Mutations in a minibinder against a GNAT family acetyltransferase

The target is a GNAT family acetyltransferase from Bacillales.

Target sequence: MGFTYRTDIPDMDEYYSLYQSTGWNADGLWTKEHMHMALKNSWHVLTVYEDNRLVASGRIVSDGVIQCYVCDMIVLPAYQKQGLGRVVMDQLINHCRSRGIRWIQLSSAQGKSGFYTQFGFQERPAGAPGMTLFL

Starting binder: NDDATAPSIYLDEDGELTVFLKVDGEWTEVEPEDLEETGEEFVEEFADDPELVRAIEDAVASALRLLEFLRRQ

Co-folded model of the target and the binder:
Amino acid sequence: MGFTYRTDIPDMDEYYSLYQSTGWNADGLWTKEHMHMALKNSWHVLTVYEDNRLVASGRIVSDGVIQCYVCDMIVLPAYQKQGLGRVVMDQLINHCRSRGIRWIQLSSAQGKSGFYTQFGFQERPAGAPGMTLFL
Amino acid sequence: NDDATAPSIYLDEDGELTVFLKVDGEWTEVEPEDLEETGEEFVEEFADDPELVRAIEDAVASALRLLEFLRRQ
């Protein structure tokens, strides 16, 4: 079994299906067109395919100079726990490093900080939390 | 993010790599060792289109970075 790694924008409908596998957009707030545009506006996108099926992705939002923010780390349920999430995260980190960026940030899903600490991510200090506002 | 030029790299279970490069929307299979030379040939072919030339150069650089990463997997 082999995987194909691509950095171009995936098919709109196929990415929508991958995104919807997360359950994050159960209320349909984000359309497939929103997702497609988010990918186009991303600094870097990695997609992973098995036999032409999109099975994983990750993307980076960045100014290209100071820092990178990792977004939308997705692995289809059937492909989870096979090391694919690690490969995607490693590629994204390697991309940032190769482009000379040393500061990488992300927001961990609940209960997932252990996954990210293995790559060297550290939780922010208790007195300096990340902040979020949903409008 | 530009959709017209990009790498696509297949890594099989034996660790062998198959590389494709999309140039102006068309995929071409490229031997890993020939990536830079093939990129130069495309730059010459499209020399009258500076935006596409820059995109080709970026895609080749991206392909080389992704290839190097995948070789270590």

Every structure and binding outcome here is a computed prediction, and none has been tested by experiment.

1. We begin with Tyr10→Arg and Phe69→Tyr. In the binder's first strand, Tyr10 rests on the target's Gly2 and Phe3. In its second helix, Phe69 lies against target Val87, Asp90, Gln91 and Asn94. After these mutations, the binder is predicted to bind more tightly, and this becomes the working design. Arg10 touches target Gly2 and Thr4, while Tyr69 keeps most of the ring's packing and hydrogen-bonds to Asp90. Binder Asp58 also gains a salt bridge to target Arg99. The new polar contacts may help, though we cannot divide the credit between the mutations.

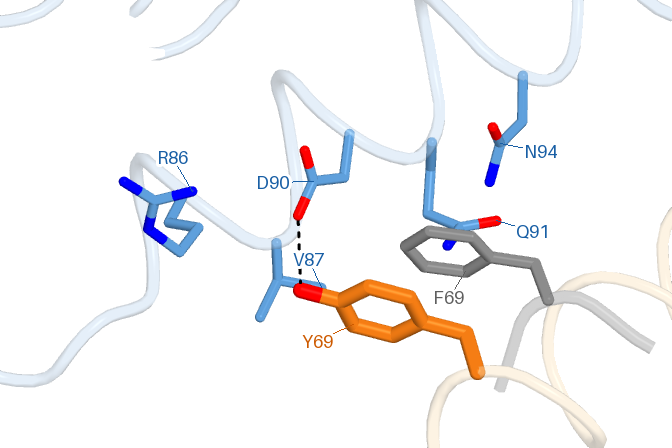
Phe69→Tyr beside target Arg86, Val87, Asp90, Gln91 and Asn94, with the old side chain gray, the new one orange and the target's residues blue. The close-ups each come from a single predicted structure, whose polar contacts are dashed; the description keeps to bonds found in a majority of the models.

2. Next is Ile9→Ala, at a first-strand residue whose backbone hydrogen-bonds to that of target Tyr5. Looking at this mutation, the predicted verdict is strongly unfavorable. No reliable bound structure emerges, and we keep isoleucine. Alanine could make the same backbone bond, so the side chain presumably matters indirectly: isoleucine favors a strand and may hold this one in shape.

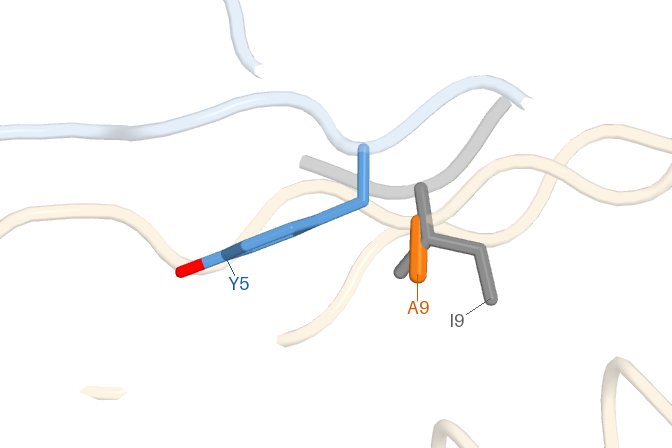
Ile9→Ala beside target Tyr5.

3. Now we combine Arg10→Met, Leu11→Glu and Lys22→Glu. Arg10 touches target Gly2 and Thr4, Leu11 pairs its backbone with target Phe3, and Lys22, in the second strand, forms a salt bridge with target Asp8. The combination appears to impair predicted binding severely, and we drop it. The model cannot place the binder with confidence. Glu22 could repel Asp8, and Glu11 puts a charge at a hydrophobic position, but neither effect is isolated.

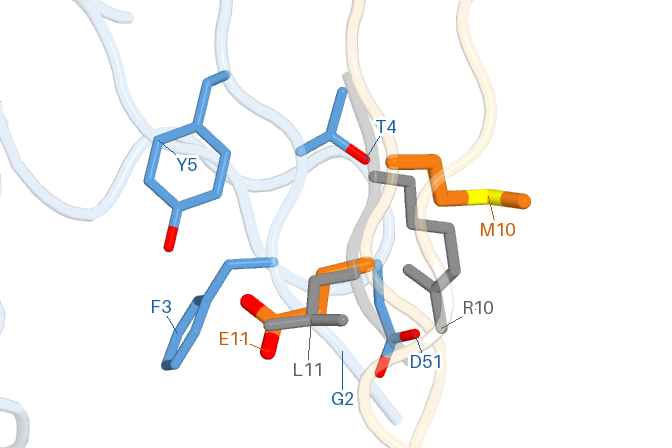
Arg10→Met and Leu11→Glu with target Gly2, Phe3, Thr4, Tyr5 and Asp51.

4. Consider Ile9→Tyr with Arg65→Thr. Ile9 pairs with target Tyr5, and Arg65, in the second helix, packs against and hydrogen-bonds to target Ser98. Put simply, the pair is predicted to make this binder stick far less tightly, so the working design stands. Tyr9 now pairs with target Thr7, Thr65 touches Asn94, and binder Asn1 loses contact with target Ile9 and Ser42. The change of partner suggests that the strand has slipped out of register, perhaps because the ring fits poorly where isoleucine sat.

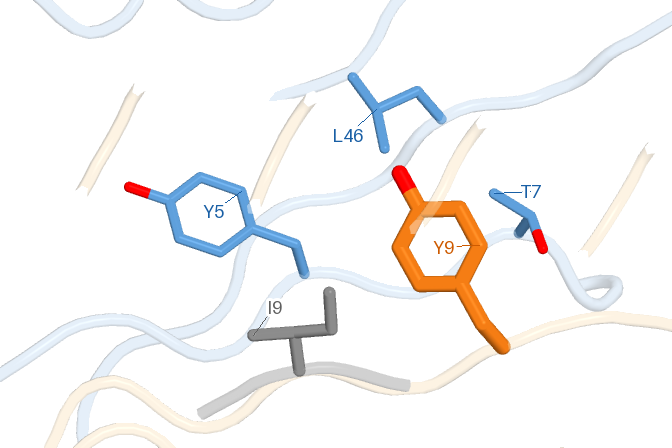
Ile9→Tyr with target Tyr5, Thr7 and Leu46, the old binder laid onto the new pose.

5. Here we have Asp3→Ala and Arg10→Phe. Asp3, in the binder's opening loop, touches target Ile9 and hydrogen-bonds to its backbone, close to the like-charged target Asp8. Arg10 lies on target Gly2 and Thr4. Predicted binding with these mutations worsens, and we keep neither. Ala3 still touches Ile9 but loses the hydrogen bond, and Phe10 rests on Gly2 and Phe3, as the original tyrosine did. Either change could be responsible.

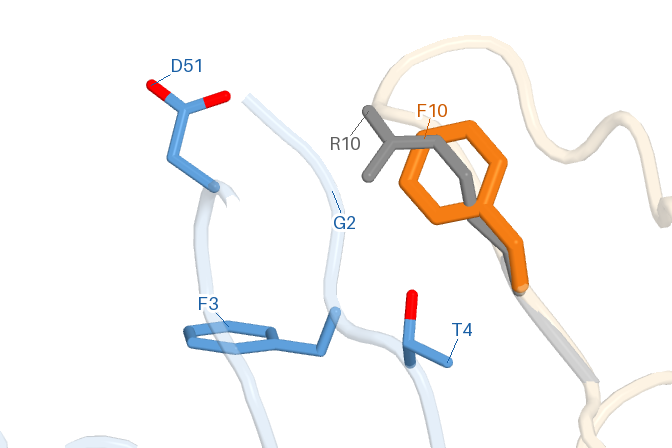
Arg10→Phe with target Gly2, Phe3, Thr4 and Asp51.

6. Asp3→Ile changes that loop position alone, replacing the side chain that bonds to the backbone of target Ile9. After this mutation, the binder is expected to bind much more loosely, and aspartate stays. Ile3 packs against target Asp8 and Ile9 but, like alanine, cannot supply the hydrogen bond. The binder's Asn1 also loses its bond to target Ser42, and its Asp58 the bridge to Arg99. Anchoring the loop seems worth more than relieving the repulsion from Asp8.

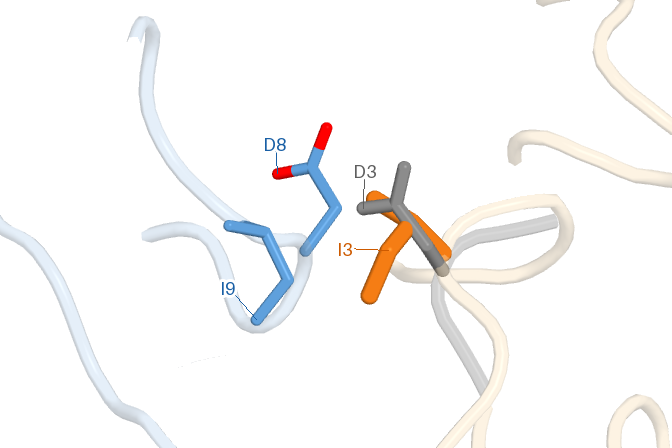
Asp3→Ile beside target Asp8 and Ile9.

7. Lys22→Gln neutralizes the second-strand residue that forms a salt bridge with target Asp8. For this mutation, the computed verdict is unfavorable, and we retain lysine. Gln22 only grazes Asp8. Losing the charge attraction is the likely cost, at least in the binder as it stands.

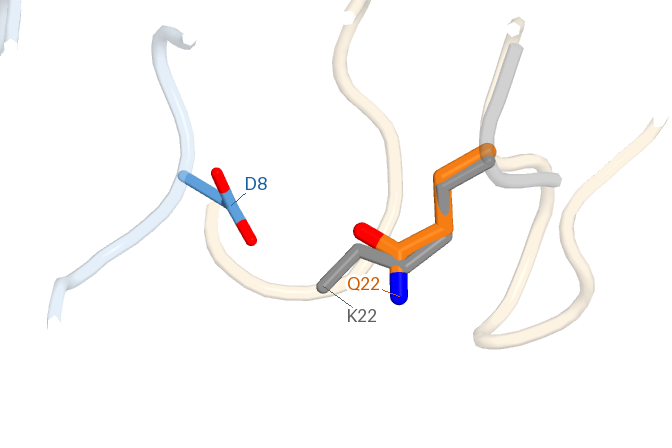
Lys22→Gln beside target Asp8.

8. We turn to Leu11→Lys, Tyr69→Ser and Leu70→Thr. Leu11 pairs with target Phe3. On the second helix, Tyr69 covers target Val87, Asp90 and Gln91, and Leu70 rests on target Tyr5. These mutations appear to impair binding greatly in the model, and we discard them. No dependable complex is found. Hydrophobic surface is probably being lost from strand and helix together, so we cannot single out one position.

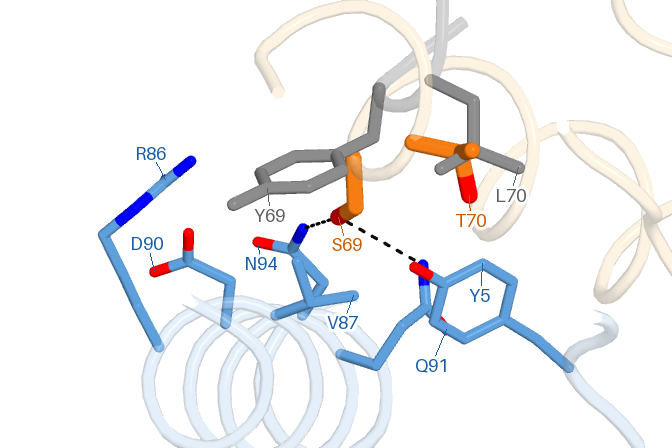
Tyr69→Ser and Leu70→Thr with target Tyr5, Arg86, Val87, Asp90, Gln91 and Asn94.

9. Take Leu11→Val with Ser62→Gly. Leu11 makes its backbone bond to target Phe3, while Ser62, in the second helix, just brushes target Thr7. Put simply, we expect this binder to stick about as before, and the working design is unchanged. Val11 preserves the backbone bond, Gly62 has no persistent contact, and binder Arg10 leaves target Gly2. Valine is hydrophobic and suits a strand, which may explain why it is tolerated, unlike the charged residues in mutants 3 and 8.

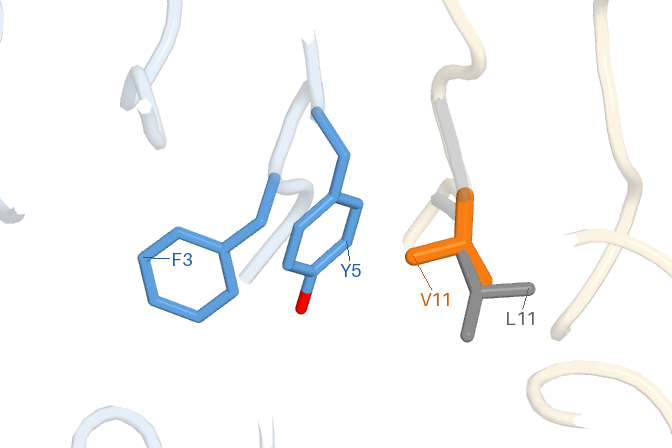
Leu11→Val beside target Phe3 and Tyr5.

10. Pro7→Phe alters a residue at the start of the first strand that packs against target Thr7. Predicted binding with this mutation improves, giving us a new working design. Phe7 keeps the packing and adds backbone hydrogen bonding to Thr7. Proline has no amide hydrogen to donate, so replacing it probably extends the strand pairing, and the gain need not come from the ring. Binder Ser8 also bonds to target Arg6, and Ser62 to target His95. The bridge from Lys22 to target Asp8 disappears, so it seems dispensable in this arrangement.

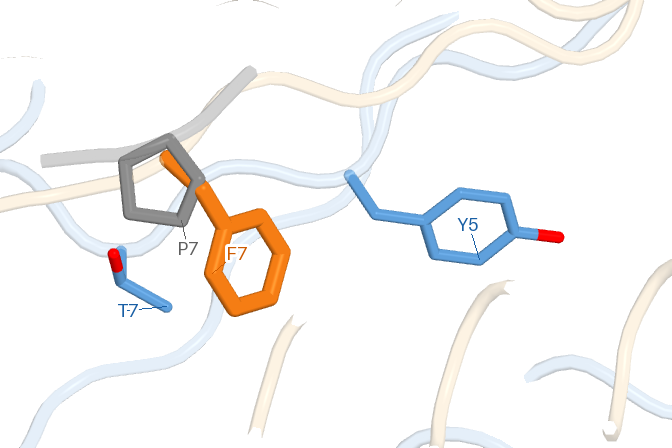
Pro7→Phe beside target Tyr5 and Thr7.

11. Along the second helix, we try Arg54→Gln, Ser62→Asn and Arg65→Asn. Arg54 sits near the like-charged target Arg99, Ser62 hydrogen-bonds to target His95, and Arg65 touches target Asn94 and bonds to Ser98. After these mutations, the binder is predicted to bind more tightly, and we carry all three forward. Gln54 only skims Arg99, Asn62 maintains the bond to His95, and Asn65 hydrogen-bonds to Gln91 and Asn94. Neutral amides plausibly suit this polar target helix, offering hydrogen bonds without repelling Arg99, although their individual shares are unknown.

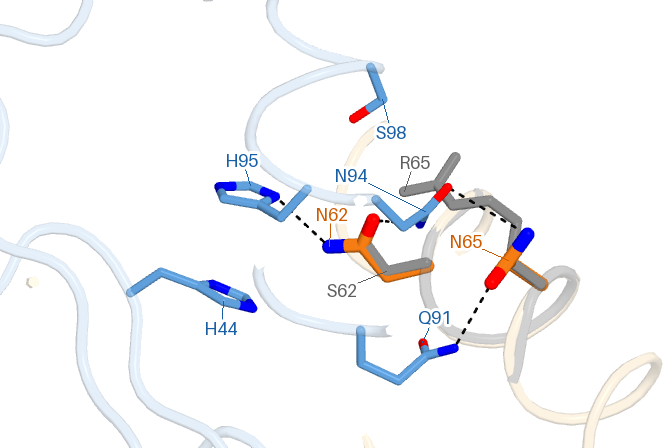
Arg65→Asn and Ser62→Asn with target His44, Gln91, Asn94, His95 and Ser98.

12. Next come Ser8→Arg, Ile9→Leu and Asn65→Phe. In the first strand, Ser8 rests on target Arg6 and Ile9 pairs with target Tyr5, while Asn65 bonds to target Gln91 and Asn94. Looking at this set, the predicted verdict is unfavorable, and we leave it behind. Arg8 touches Thr4 and Arg6 of the target, bringing positive charges together. Leu9 keeps the backbone bond, and Phe65 packs on Asp90, Gln91 and Asn94 without hydrogen bonding. Repulsion, lost polar bonds or leucine's weaker strand preference could each contribute.

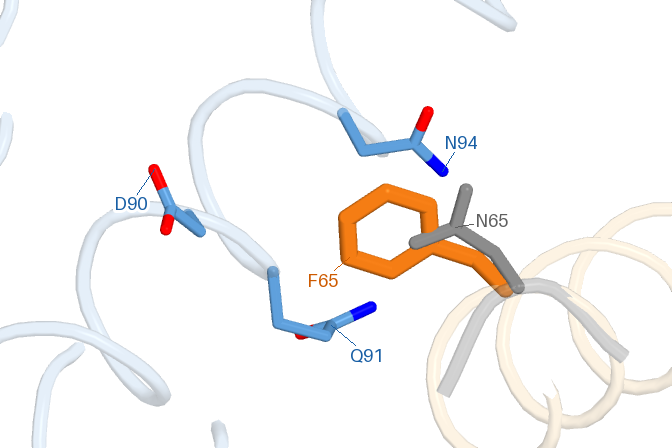
Asn65→Phe beside target Asp90, Gln91 and Asn94.

13. Asp12→Glu and Glu13→Phe sit where the first strand runs into a loop. Asp12 lightly touches target Gly2, and Glu13 rests on target Met1. The pair appears to impair binding in the prediction, so we keep the old residues. Glu12 grazes Met1 and Gly2, Phe13 packs on Met1 and bonds to its backbone, and binder Arg10 gains a salt bridge to target Asp51. At the far end, binder Asn1 loses its backbone bonds to target Lys40 and Ser42. These mixed changes give no clear explanation.

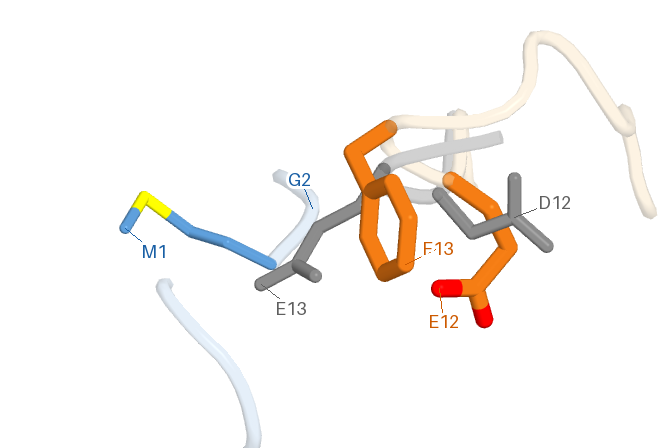
Glu13→Phe and Asp12→Glu beside target Met1 and Gly2.

14. We now pair Leu11→Ile with Leu67→Ile. Leu11 bonds to the backbone of target Phe3, whereas Leu67, in the second helix, has no lasting target contact. Put simply, the binder is predicted to stick much as before, and we adopt neither mutation. Ile11 keeps the strand pairing and Ile67 stays out of the interface, as we might expect from such conservative exchanges.

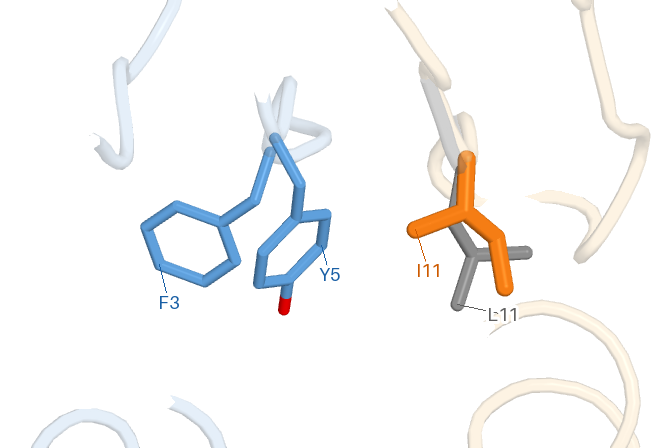
Leu11→Ile beside target Phe3 and Tyr5.

15. Leu11→Ile returns, this time with Ala61→Thr. Leu11 pairs with target Phe3, and Ala61, in the second helix, makes no regular contact. Predicted binding with these mutations holds, and so does the working design. Ile11 again pairs with Phe3, and Thr61 brushes target Ser98. Binder Asn65 loses its contacts with target Gln91 and Asn94, while Leu66 gains a backbone hydrogen bond to Gln91 and Phe7 reaches target Tyr5. The gains may offset the losses.

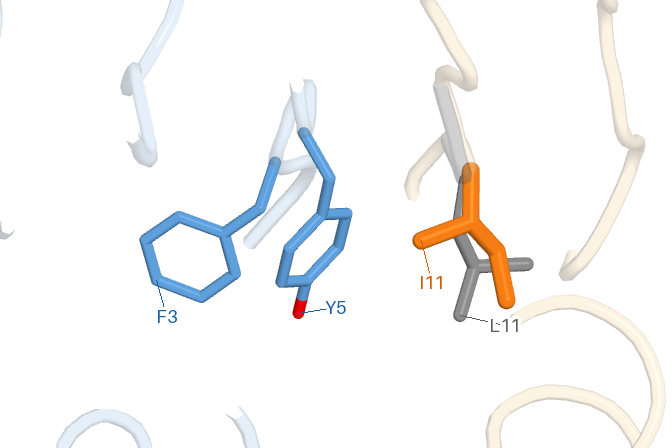
Leu11→Ile with target Phe3 and Tyr5.

16. Phe42→Tyr lies in the binder's first helix, and Glu57→Arg and Leu67→Ile in its second. None of the old residues touches the target consistently. After these mutations, the binder is expected to bind about as before, and we do not take them up. The new side chains also stay clear of the target. Binder Asn1 loses its bonds to target Lys40 and Ser42, which suggests that this loss alone does not explain the declines in mutants 12 and 13.

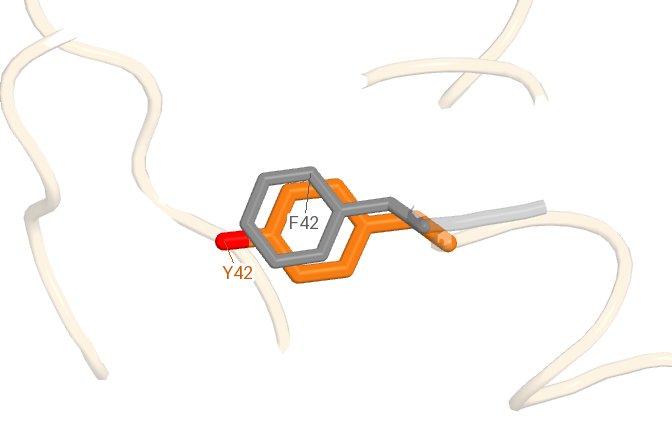
Phe42→Tyr, with no target residue close enough to be drawn.

The best design overall is mutant 11, which carries Pro7→Phe, Tyr10→Arg, Arg54→Gln, Ser62→Asn, Arg65→Asn and Phe69→Tyr. Its interface is modelled with confidence, and its predicted binding is far better than that of the starting binder.

Final binder: NDDATAFSIRLDEDGELTVFLKVDGEWTEVEPEDLEETGEEFVEEFADDPELVQAIEDAVANALNLLEYLRRQ

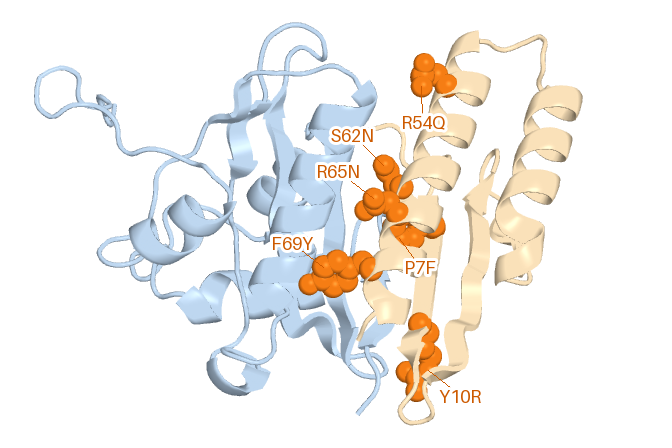
The whole final complex, with the target pale blue, the binder pale orange and the side chains that differ from the start as orange spheres.

So what does this target want? The predictions favor a binder strand whose positions 7, 9 and 11 pair with the backbones of target Thr7, Tyr5 and Phe3. Position 7 needs a free backbone amide, and phenylalanine serves. Position 9 does best with isoleucine, while 11 accepts leucine, isoleucine or valine. Arginine at 10 accompanies the better designs, and aspartate at 3 appears to secure the opening loop to target Ile9.

Against the target's helix, the predictions favor a polar face: Asp58 opposite target Arg99, neutral glutamine at 54, and asparagines at 62 and 65 reaching target His95, Gln91 and Asn94. Beside these, the binder keeps large packing residues, with Tyr69 on target Val87 and Asp90, and Leu66 and Leu70 on target Tyr5.

The predictions argue most directly against proline at 7, alanine at 9 and isoleucine at 3. From combined mutations, they also caution against a bulky ring at 9, charge at 11, small polar residues at 69 and 70, and positive side chains facing the target's Arg6 or Arg99.